# Tuning an antibody Fv against a Rap1a immunity protein domain

The target was the Rap1a immunity protein domain-containing protein from Rhizobium mongolense.

Target sequence: MQISLLIATMFVATVSSKLPEGFSMGGTLYVDCLSSREFVRGYVTGWLEKWGRDEYLARRNLETPPFRAERMVDGAYFGQSVGMNFCLPANVSAKEIADDLCRFLKANPAAHDAAGDDLMMVWMKGRFECNGR

Starting antibody Fv, numbered sequentially along each chain: VH: DVQLQESGPSLVKPSQTLSLTCSVTGDSITSRSWSWIRKFPGNRLEYMGYVSFTGTTDYNPSLKSRISITRDTSKNQYYLDLNSVTTEDTATYYCANSDYDYWGQGTLVTVSA VL: DIVLTQSPATLSVTPGNSVSLSCRASQSVGKELHWYQQKSHESPRLLIKYASTLESGIPSRFSGSGSGTDFTLSINSVETEDFGMYFCQQESIDLSTFGGGTKLEIK

Predicted starting complex, target first:
Amino acid sequence: MQISLLIATMFVATVSSKLPEGFSMGGTLYVDCLSSREFVRGYVTGWLEKWGRDEYLARRNLETPPFRAERMVDGAYFGQSVGMNFCLPANVSAKEIADDLCRFLKANPAAHDAAGDDLMMVWMKGRFECNGR
Amino acid sequence: DVQLQESGPSLVKPSQTLSLTCSVTGDSITSRSWSWIRKFPGNRLEYMGYVSFTGTTDYNPSLKSRISITRDTSKNQYYLDLNSVTTEDTATYYCANSDYDYWGQGTLVTVSA
Amino acid sequence: DIVLTQSPATLSVTPGNSVSLSCRASQSVGKELHWYQQKSHESPRLLIKYASTLESGIPSRFSGSGSGTDFTLSINSVETEDFGMYFCQQESIDLSTFGGGTKLEIK
Repeated sequence: MQISLLIATMFVATVSSKLPEGFSMGGTLYVDCLSSREFVRGYVTGWLEKWGRDEYLARRNLETPPFRAERMVDGAYFGQSVGMNFCLPANVSAKEIADDLCRFLKANPAAHDAAGDDLMMVWMKGRFECNGR
Repeated sequence: DVQLQESGPSLVKPSQTLSLTCSVTGDSITSRSWSWIRKFPGNRLEYMGYVSFTGTTDYNPSLKSRISITRDTSKNQYYLDLNSVTTEDTATYYCANSDYDYWGQGTLVTVSA
Repeated sequence: DIVLTQSPATLSVTPGNSVSLSCRASQSVGKELHWYQQKSHESPRLLIKYASTLESGIPSRFSGSGSGTDFTLSINSVETEDFGMYFCQQESIDLSTFGGGTKLEIK
């Protein structure tokens, strides 16, 4: 089973679904960038902590015996779907990342209609995809 | 344990380029944004600009035709170049991290003939 | 282009008394407002971040309040080491700016 990377690079521009109370859209995050920036820092921190755990588990699954071809393919697809291919600079703070996200939201009104979790994946891919080495 | 230190000339002639270096120890310059601030005679502080953790820059619009902020990640240093200086650029120049909890000692630069 | 107006420009106080320093922004900066002390021949020293959060190592006699456009730095029972210049700074989504400063001096 192969996951298309085209979905990860597209903003959902058509239908804004109502999220449960307390969950964020790109537009509500942008309002928070202007009036409650500390919330955006907390939002980014929470997302990055979850991402770090998922990335660790994905990597561990690929590196743990038994090494079978089917398991390795499934583990690679999971890792890619949770952003195992993202590279953050060492010791970069959530503040720096949140400030960069706010600049992105200011520059990209189309992103305001995306659910916050989808927005984070698309934005992370555009900023922090690992270069080949 | 983060330390910043400015270095460069203390005297620059009008129309020349003012070039300063900020040396950073105790942190990597790729983990923060780094700023240049100057203080004029009369205690007025002016934010000059920064270089972000990704290497992008943002400058005070009043300076944007004359200013350049760059970095060298291998030396853990970032730099200020201010072109075409006049006596009005006489100030104490500071480097600082993005949280502004660490500042350099400041370096007085006098612009005079 | 956010202008920060600090008042008063100079404030004379006898040690032991309390003071309040004002910073007013030309447009809302949320809570992205910081306060600094600068003594003669020293670098600025961060006192208060995000309008009201006391920086580590700063005495508890310092406090900050406000949001949006109106901000206050308070010093309860001024001590002799508190004299010097005080600046506010905003770090909203646009370019950062500083206020003109308030000089706190001994009466």

Every structure and every effect on binding described here was computed rather than measured.

## Heavy-chain Ser31 to Tyr and light-chain Ile93 to Pro

Changing heavy-chain Ser31 to Tyr and light-chain Ile93 to Pro was expected to hurt binding. The serine had rested against target Asn91, and the isoleucine against target Tyr30, Leu34, Cys102 and Lys106. The mutant could not be placed reliably on the target, and neither substitution could be singled out. The starting design remained the template, the best design so far and the base for the next mutant.

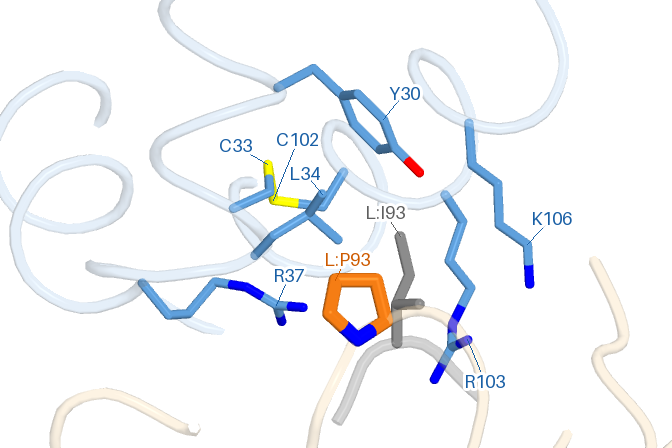
Light-chain Ile93 to Pro, with the old side chain in gray, the new one in orange and target residues, including Tyr30, Leu34, Cys102 and Lys106, in blue. Dashes in these pictures mark polar contacts in a single prediction; the discussion ignores those that don't recur across predictions.

## Heavy-chain Phe53 to Asp

Heavy-chain Phe53 to Asp gave a mutant expected to be a weaker binder. The ring had lain across target Pro89, Val92, Glu96, Ile97, Asp100 and Phe128, whereas the mutant had no dependable binding position. In this template, a short acid was probably a poor substitute on a partly nonpolar patch that already held two acids.

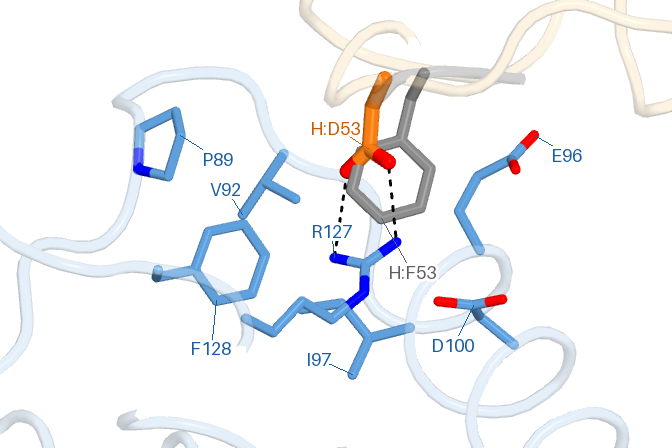
Heavy-chain Phe53 to Asp among target Pro89, Val92, Glu96, Asp100 and Phe128.

## Light-chain Gly30 to Ser and Glu91 to Asp

Together, light-chain Gly30 to Ser and Glu91 to Asp were expected to hurt. The glycine had only grazed target Leu34 and Ser35, and the glutamate had no consistent partner on the target. With the mutant's placement uncertain too, the contacts did not explain the result.

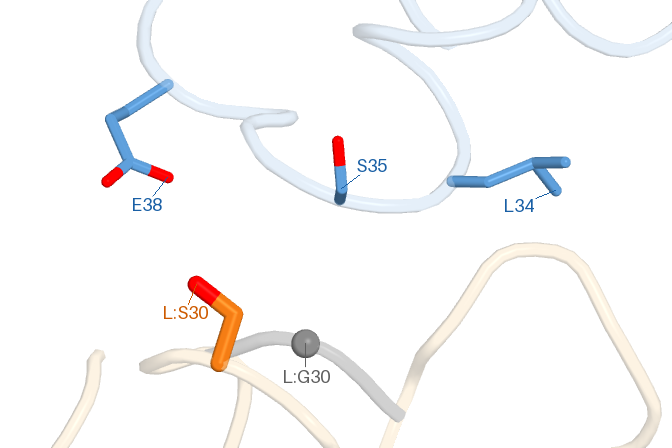
Light-chain Gly30 to Ser beside target Leu34, Ser35 and Glu38.

## Heavy-chain Phe53 to Leu and Ser98 to Tyr

With heavy-chain Phe53 to Leu and Ser98 to Tyr, the Fv was expected to be a stronger binder, and it became the template. The leucine kept the ring's nonpolar contacts with target Pro89, Val92 and Phe128. The serine had hydrogen-bonded to target Glu96, while the tyrosine lay against target Glu96 and Asp99 and hydrogen-bonded to target Asp99 and Arg103.

Tyrosine's broad ring and far-reaching hydroxyl plausibly suited this charged helix, although the two substitutions' contributions could not be separated. Elsewhere, heavy-chain Ser31 lost its packing against target Asn91.

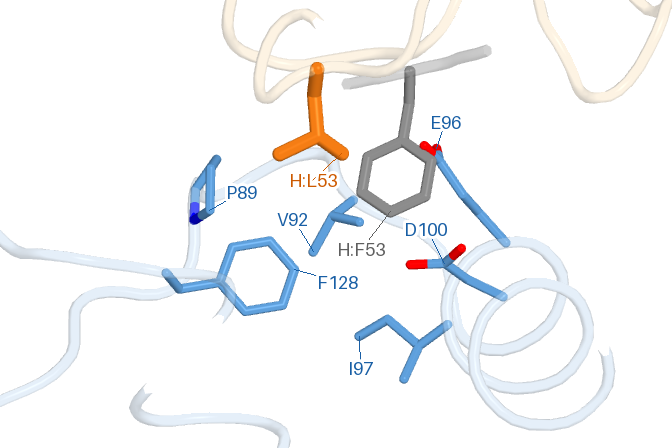
Heavy-chain Phe53 to Leu near target Pro89, Val92, Ile97 and Phe128.

## Heavy-chain Thr30 to Val

Heavy-chain Thr30 to Val was expected to hurt. Both side chains merely brushed target Pro89, so local contacts explained little. Farther away, light-chain Tyr50 gained a hydrogen bond to target Lys95, but light-chain Glu91 lost its salt bridge to that lysine and heavy-chain Leu53 came off target Pro89. The interface may have shifted unfavorably.

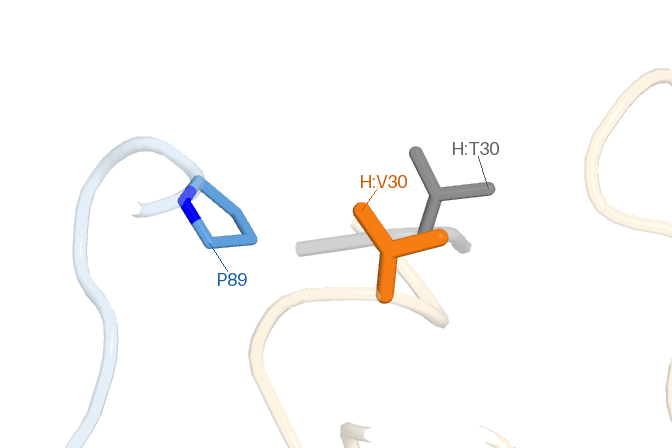
Heavy-chain Thr30 to Val next to target Pro89.

## Heavy-chain Thr54 to Gly and light-chain Tyr50 to Gln

A weaker binder was expected from heavy-chain Thr54 to Gly plus light-chain Tyr50 to Gln. The threonine had hydrogen-bonded to target Arg127 and leaned on it and Phe128, and the tyrosine had packed against target Arg41 and Lys95. Both replacements made only glancing contact, suggesting a cost in lost packing. The salt bridge from light-chain Glu91 to target Lys95 also disappeared.

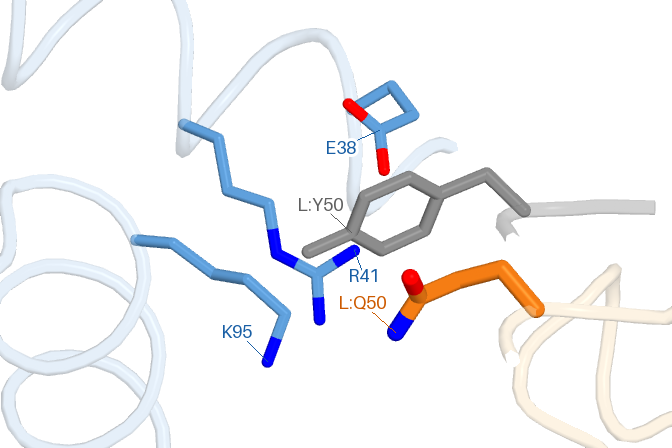
Light-chain Tyr50 to Gln with target Glu38, Arg41 and Lys95.

## Heavy-chain Arg32 to Gln and Tyr98 to His

The mutant combining heavy-chain Arg32 to Gln and Tyr98 to His was expected to be a far weaker binder. No reliable complex emerged. The arginine had hardly touched target Asn91 and Glu96, while the tyrosine had hydrogen-bonded to target Asp99 and Arg103. Histidine may have been too short to keep those bonds, though losing the arginine could also have mattered.

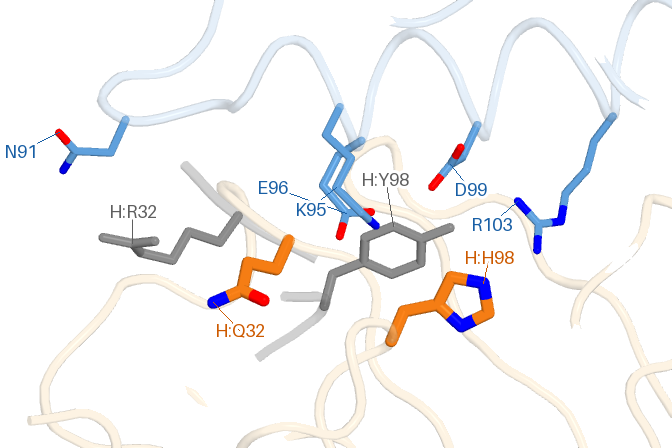
Heavy-chain Tyr98 to His and Arg32 to Gln near target Asn91, Glu96, Asp99 and Arg103.

## Light-chain Ile93 to Pro

On its own, light-chain Ile93 to Pro was expected to hurt. Packing against target Tyr30, Leu34, Cys102 and Lys106 gave way to contact with target Arg37 alone. Proline curls back onto its own backbone and restricts a loop's shape, so it probably could not fill the space that isoleucine had occupied.

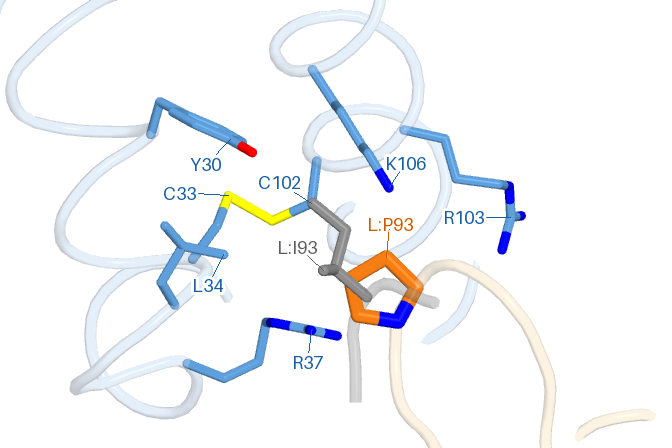
Light-chain Ile93 to Pro among target Tyr30, Leu34, Arg37, Cys102 and Lys106.

## Heavy-chain Asp99 to Glu and light-chain Glu91 to Gln

Pairing heavy-chain Asp99 to Glu with light-chain Glu91 to Gln was expected to make a weaker binder. The longer heavy-chain acid traded a hydrogen bond to target Ser93 for packing against target Lys95. The neutral glutamine lost the salt bridge to that lysine and only skimmed target Arg37. Either lost polar interaction could have been responsible.

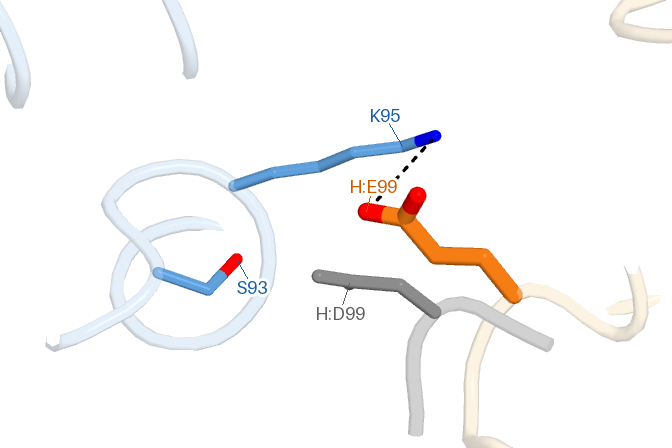
Heavy-chain Asp99 to Glu beside target Ser93 and Lys95.

## Light-chain Tyr50 to Phe

Light-chain Tyr50 to Phe was expected to help and was carried into the template. Without its hydroxyl, the ring still lay against target Arg41 and Lys95. The gains appeared at target Arg37, which formed a salt bridge with light-chain Glu32 and a hydrogen bond with the backbone of light-chain Glu91. Removing the hydroxyl may have let the light chain settle more favorably, although heavy-chain Leu53 lost its packing against target Pro89.

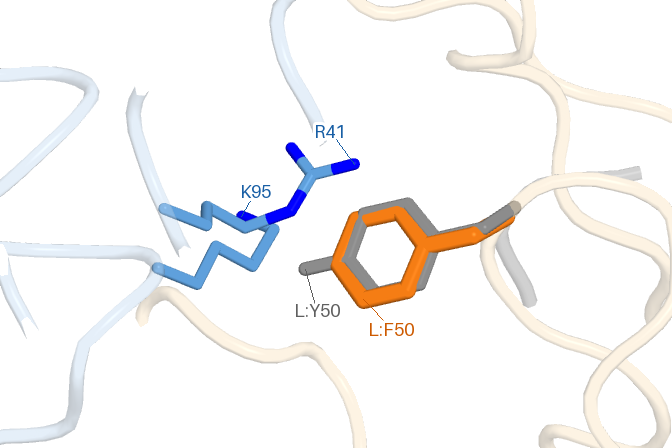
Light-chain Tyr50 to Phe with target Arg41 and Lys95.

## Heavy-chain Tyr50 to Met and light-chain Glu32 to Leu

Heavy-chain Tyr50 to Met with light-chain Glu32 to Leu was expected to hurt badly. The tyrosine had packed against and hydrogen-bonded to target Arg103, and the glutamate had formed salt bridges with target Arg37 and Arg41. The mutant's binding position was unresolved. Its nonpolar replacements presumably left those arginines without suitable partners, but each one's share of the damage was unknown.

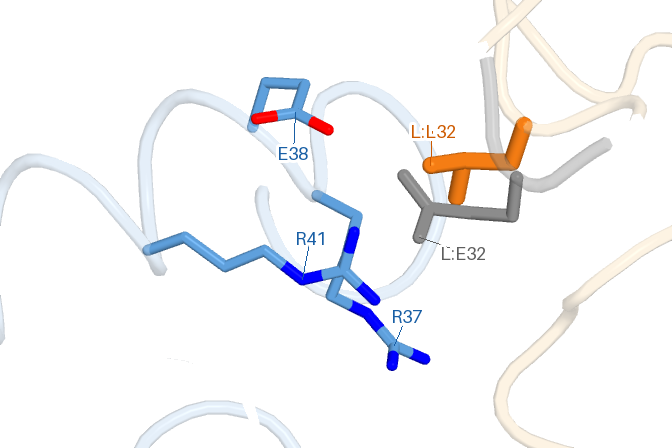
Light-chain Glu32 to Leu near target Arg37, Glu38 and Arg41.

## Heavy-chain Thr30 to Val and Leu53 to Asp

Heavy-chain Thr30 to Val and Leu53 to Asp produced a mutant expected to be a stronger binder, and both entered the template. The leucine had packed against target Val92, Glu96 and Phe128. The aspartate instead met target Pro89 and formed salt bridges with target Arg127 and Arg133, despite the like charge of target Glu96 nearby. The valine only grazed target Pro89 and Arg133.

Heavy-chain Ser31 also gained backbone-to-backbone hydrogen bonds with target Asn91 and Val92, while heavy-chain Thr54 lost its hydrogen bond to target Arg127. Both the valine and the aspartate had been expected to hurt when introduced singly into earlier templates. Their value apparently depended on each other or on the substitutions adopted in between.

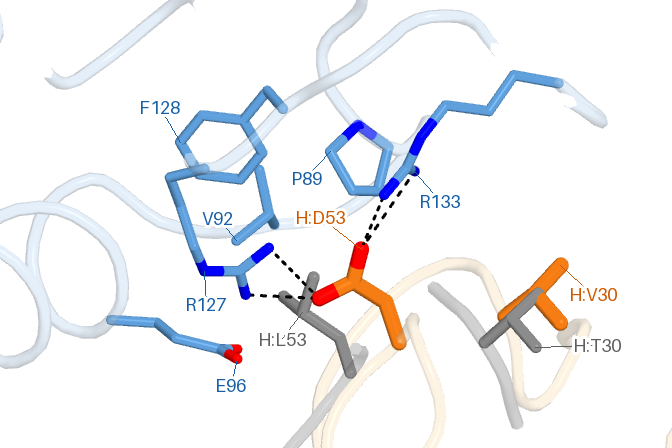
Heavy-chain Leu53 to Asp and Thr30 to Val among target Pro89, Glu96, Arg127 and Arg133.

## Heavy-chain Tyr98 to Arg and light-chain Ile93 to Phe

After heavy-chain Tyr98 to Arg and light-chain Ile93 to Phe, the Fv was expected to be a weaker binder. The arginine formed salt bridges with target Glu96 and Asp100, and the phenylalanine spread farther than isoleucine, reaching target Leu34, Arg37, Asp99 and Lys106. However, the tyrosine's hydrogen bonds to target Asp99 and Arg103 were gone, and a positive charge now sat beside target Arg103. Those costs may have outweighed the added contacts, though the bulkier phenylalanine could not be cleared.

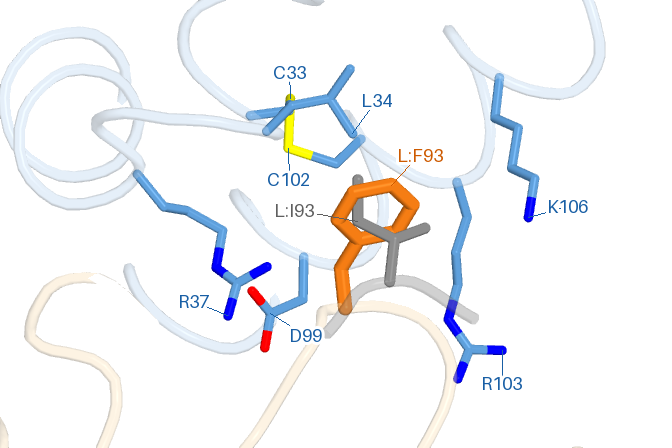
Light-chain Ile93 to Phe with target Cys33, Leu34, Arg37, Cys102 and Arg103.

## Light-chain Glu32 to Ala

Light-chain Glu32 to Ala was expected to give a far weaker binder. The glutamate had bridged target Arg37 and Arg41, and without it the Fv could not be positioned with confidence. This single substitution suggested that the salt bridges mattered much more than any repulsion from nearby target Glu38 and Asp99.

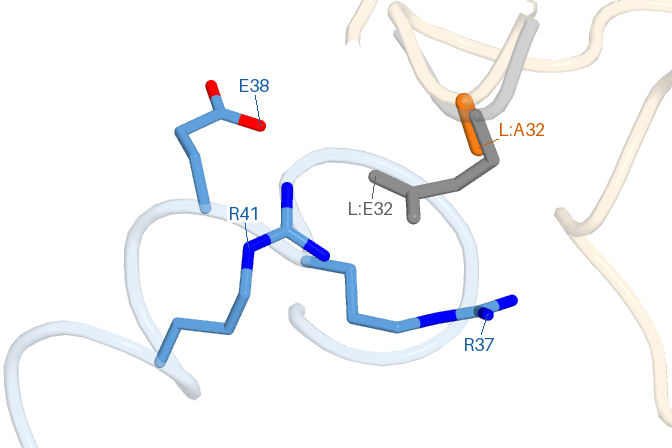
Light-chain Glu32 to Ala, overlaid on the template's pose, beside target Arg37, Glu38 and Arg41.

## Light-chain Phe50 to Val and Ser92 to Ala

Light-chain Phe50 to Val and Ser92 to Ala were jointly expected to hurt. Where the ring had covered target Arg41 and Lys95, valine scarcely reached the arginine. Serine and alanine alike just brushed target Arg37. Light-chain Lys31 gained a salt bridge to target Glu38, but light-chain Glu32 lost its bridge to target Arg37. The missing ring was a plausible cause, though it was not tested alone.

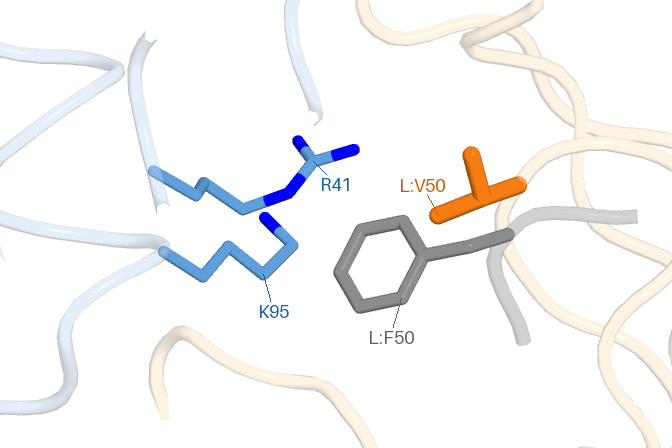
Light-chain Phe50 to Val next to target Arg41 and Lys95.

## Heavy-chain Thr54 to Gln

Heavy-chain Thr54 to Gln was expected to leave binding about the same, and it was not adopted. The threonine by now only skimmed target Arg127 and Arg133, while glutamine hydrogen-bonded to the backbone of target Arg127 and Glu129. Those bonds may only have repaid the cost of fixing a flexible side chain in place.

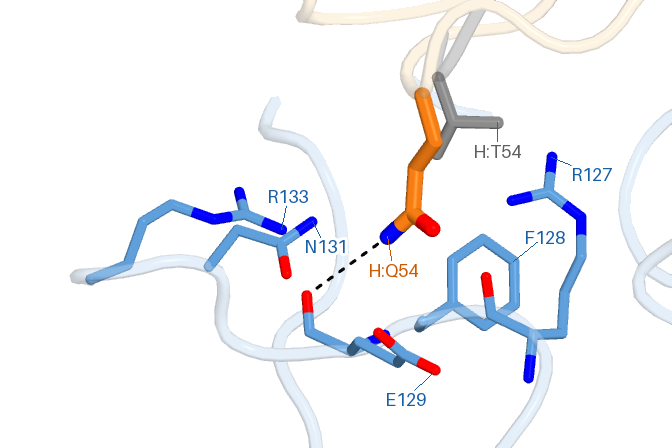
Heavy-chain Thr54 to Gln near target Arg127, Glu129 and Arg133.

## Heavy-chain Arg32 to Met and Asp53 to Leu

Combining heavy-chain Arg32 to Met with Asp53 to Leu was expected to hurt. Methionine gave up the arginine's packing against target Asn91 and only grazed target Glu96. Leucine returned to target Val92, Glu96 and Phe128, forfeiting the salt bridges to target Arg127 and Arg133. Heavy-chain Ser31 also lost its backbone bonds to target Asn91 and Val92, so either substitution may have loosened this edge of the interface.

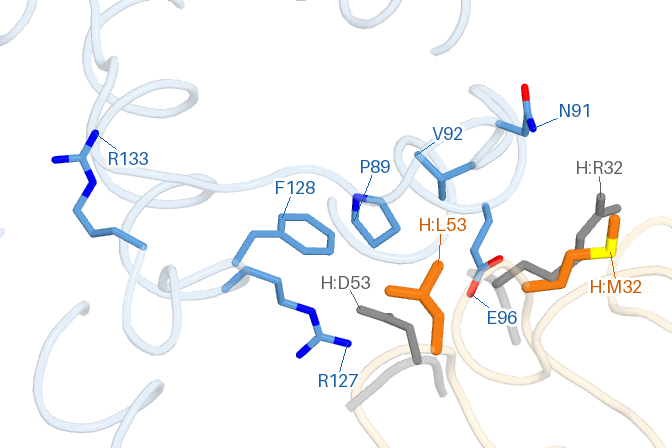
Heavy-chain Asp53 to Leu and Arg32 to Met among target Asn91, Val92, Glu96, Arg127 and Arg133.

## The resulting design

The best design carried heavy-chain Thr30 to Val, Phe53 to Asp and Ser98 to Tyr, plus light-chain Tyr50 to Phe. It was expected to be a far stronger binder than the starting Fv, and its interface was predicted with confidence.

Final sequence: VH: DVQLQESGPSLVKPSQTLSLTCSVTGDSIVSRSWSWIRKFPGNRLEYMGYVSDTGTTDYNPSLKSRISITRDTSKNQYYLDLNSVTTEDTATYYCANYDYDYWGQGTLVTVSA VL: DIVLTQSPATLSVTPGNSVSLSCRASQSVGKELHWYQQKSHESPRLLIKFASTLESGIPSRFSGSGSGTDFTLSINSVETEDFGMYFCQQESIDLSTFGGGTKLEIK

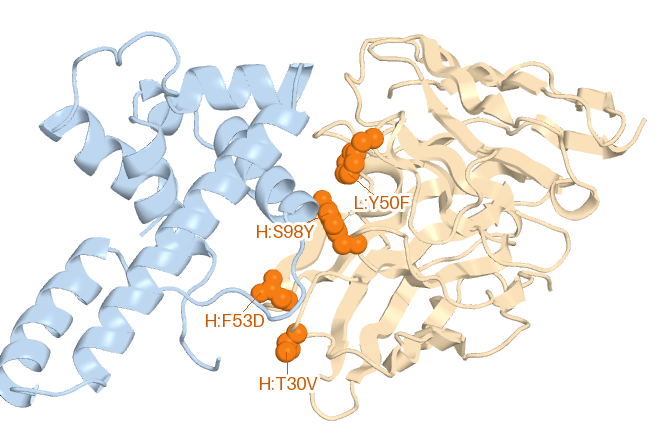
The whole final complex, with the target in pale blue, the binder in pale orange and the side chains that differ from the start as orange spheres.

## What this target wanted from a binder

On the light chain, the predictions favored acids facing the target's basic residues. Light-chain Glu32, paired with target Arg37 and Arg41, had the clearest support. Light-chain Glu91 met target Lys95, and the unvaried light-chain Asp94 met target Lys106. Nonpolar packing came from light-chain Phe50, against target Arg41 and Lys95, and light-chain Ile93, against target Cys33, Cys102 and Arg103.

On the heavy chain, they favored hydrogen-bonding side chains: Tyr98 for target Asp99 and Arg103, Tyr50 for target Arg103, Ser33 for target Glu96 and Asp99 for target Ser93. Heavy-chain Asp27, Ser31 and Arg32 held the target loop around Asn91. Heavy-chain position 53 could use either a nonpolar residue against target Val92 and Phe128 or an aspartate reaching target Arg127 and Arg133, but the aspartate was favored only in a later template, alongside heavy-chain Val30.

The predictions argued against removing the acid at light-chain position 32 or placing proline at light-chain position 93. Less directly, since the evidence came from paired substitutions, they also disfavored losing the ring at light-chain position 50 and replacing heavy-chain Tyr98 with histidine or arginine.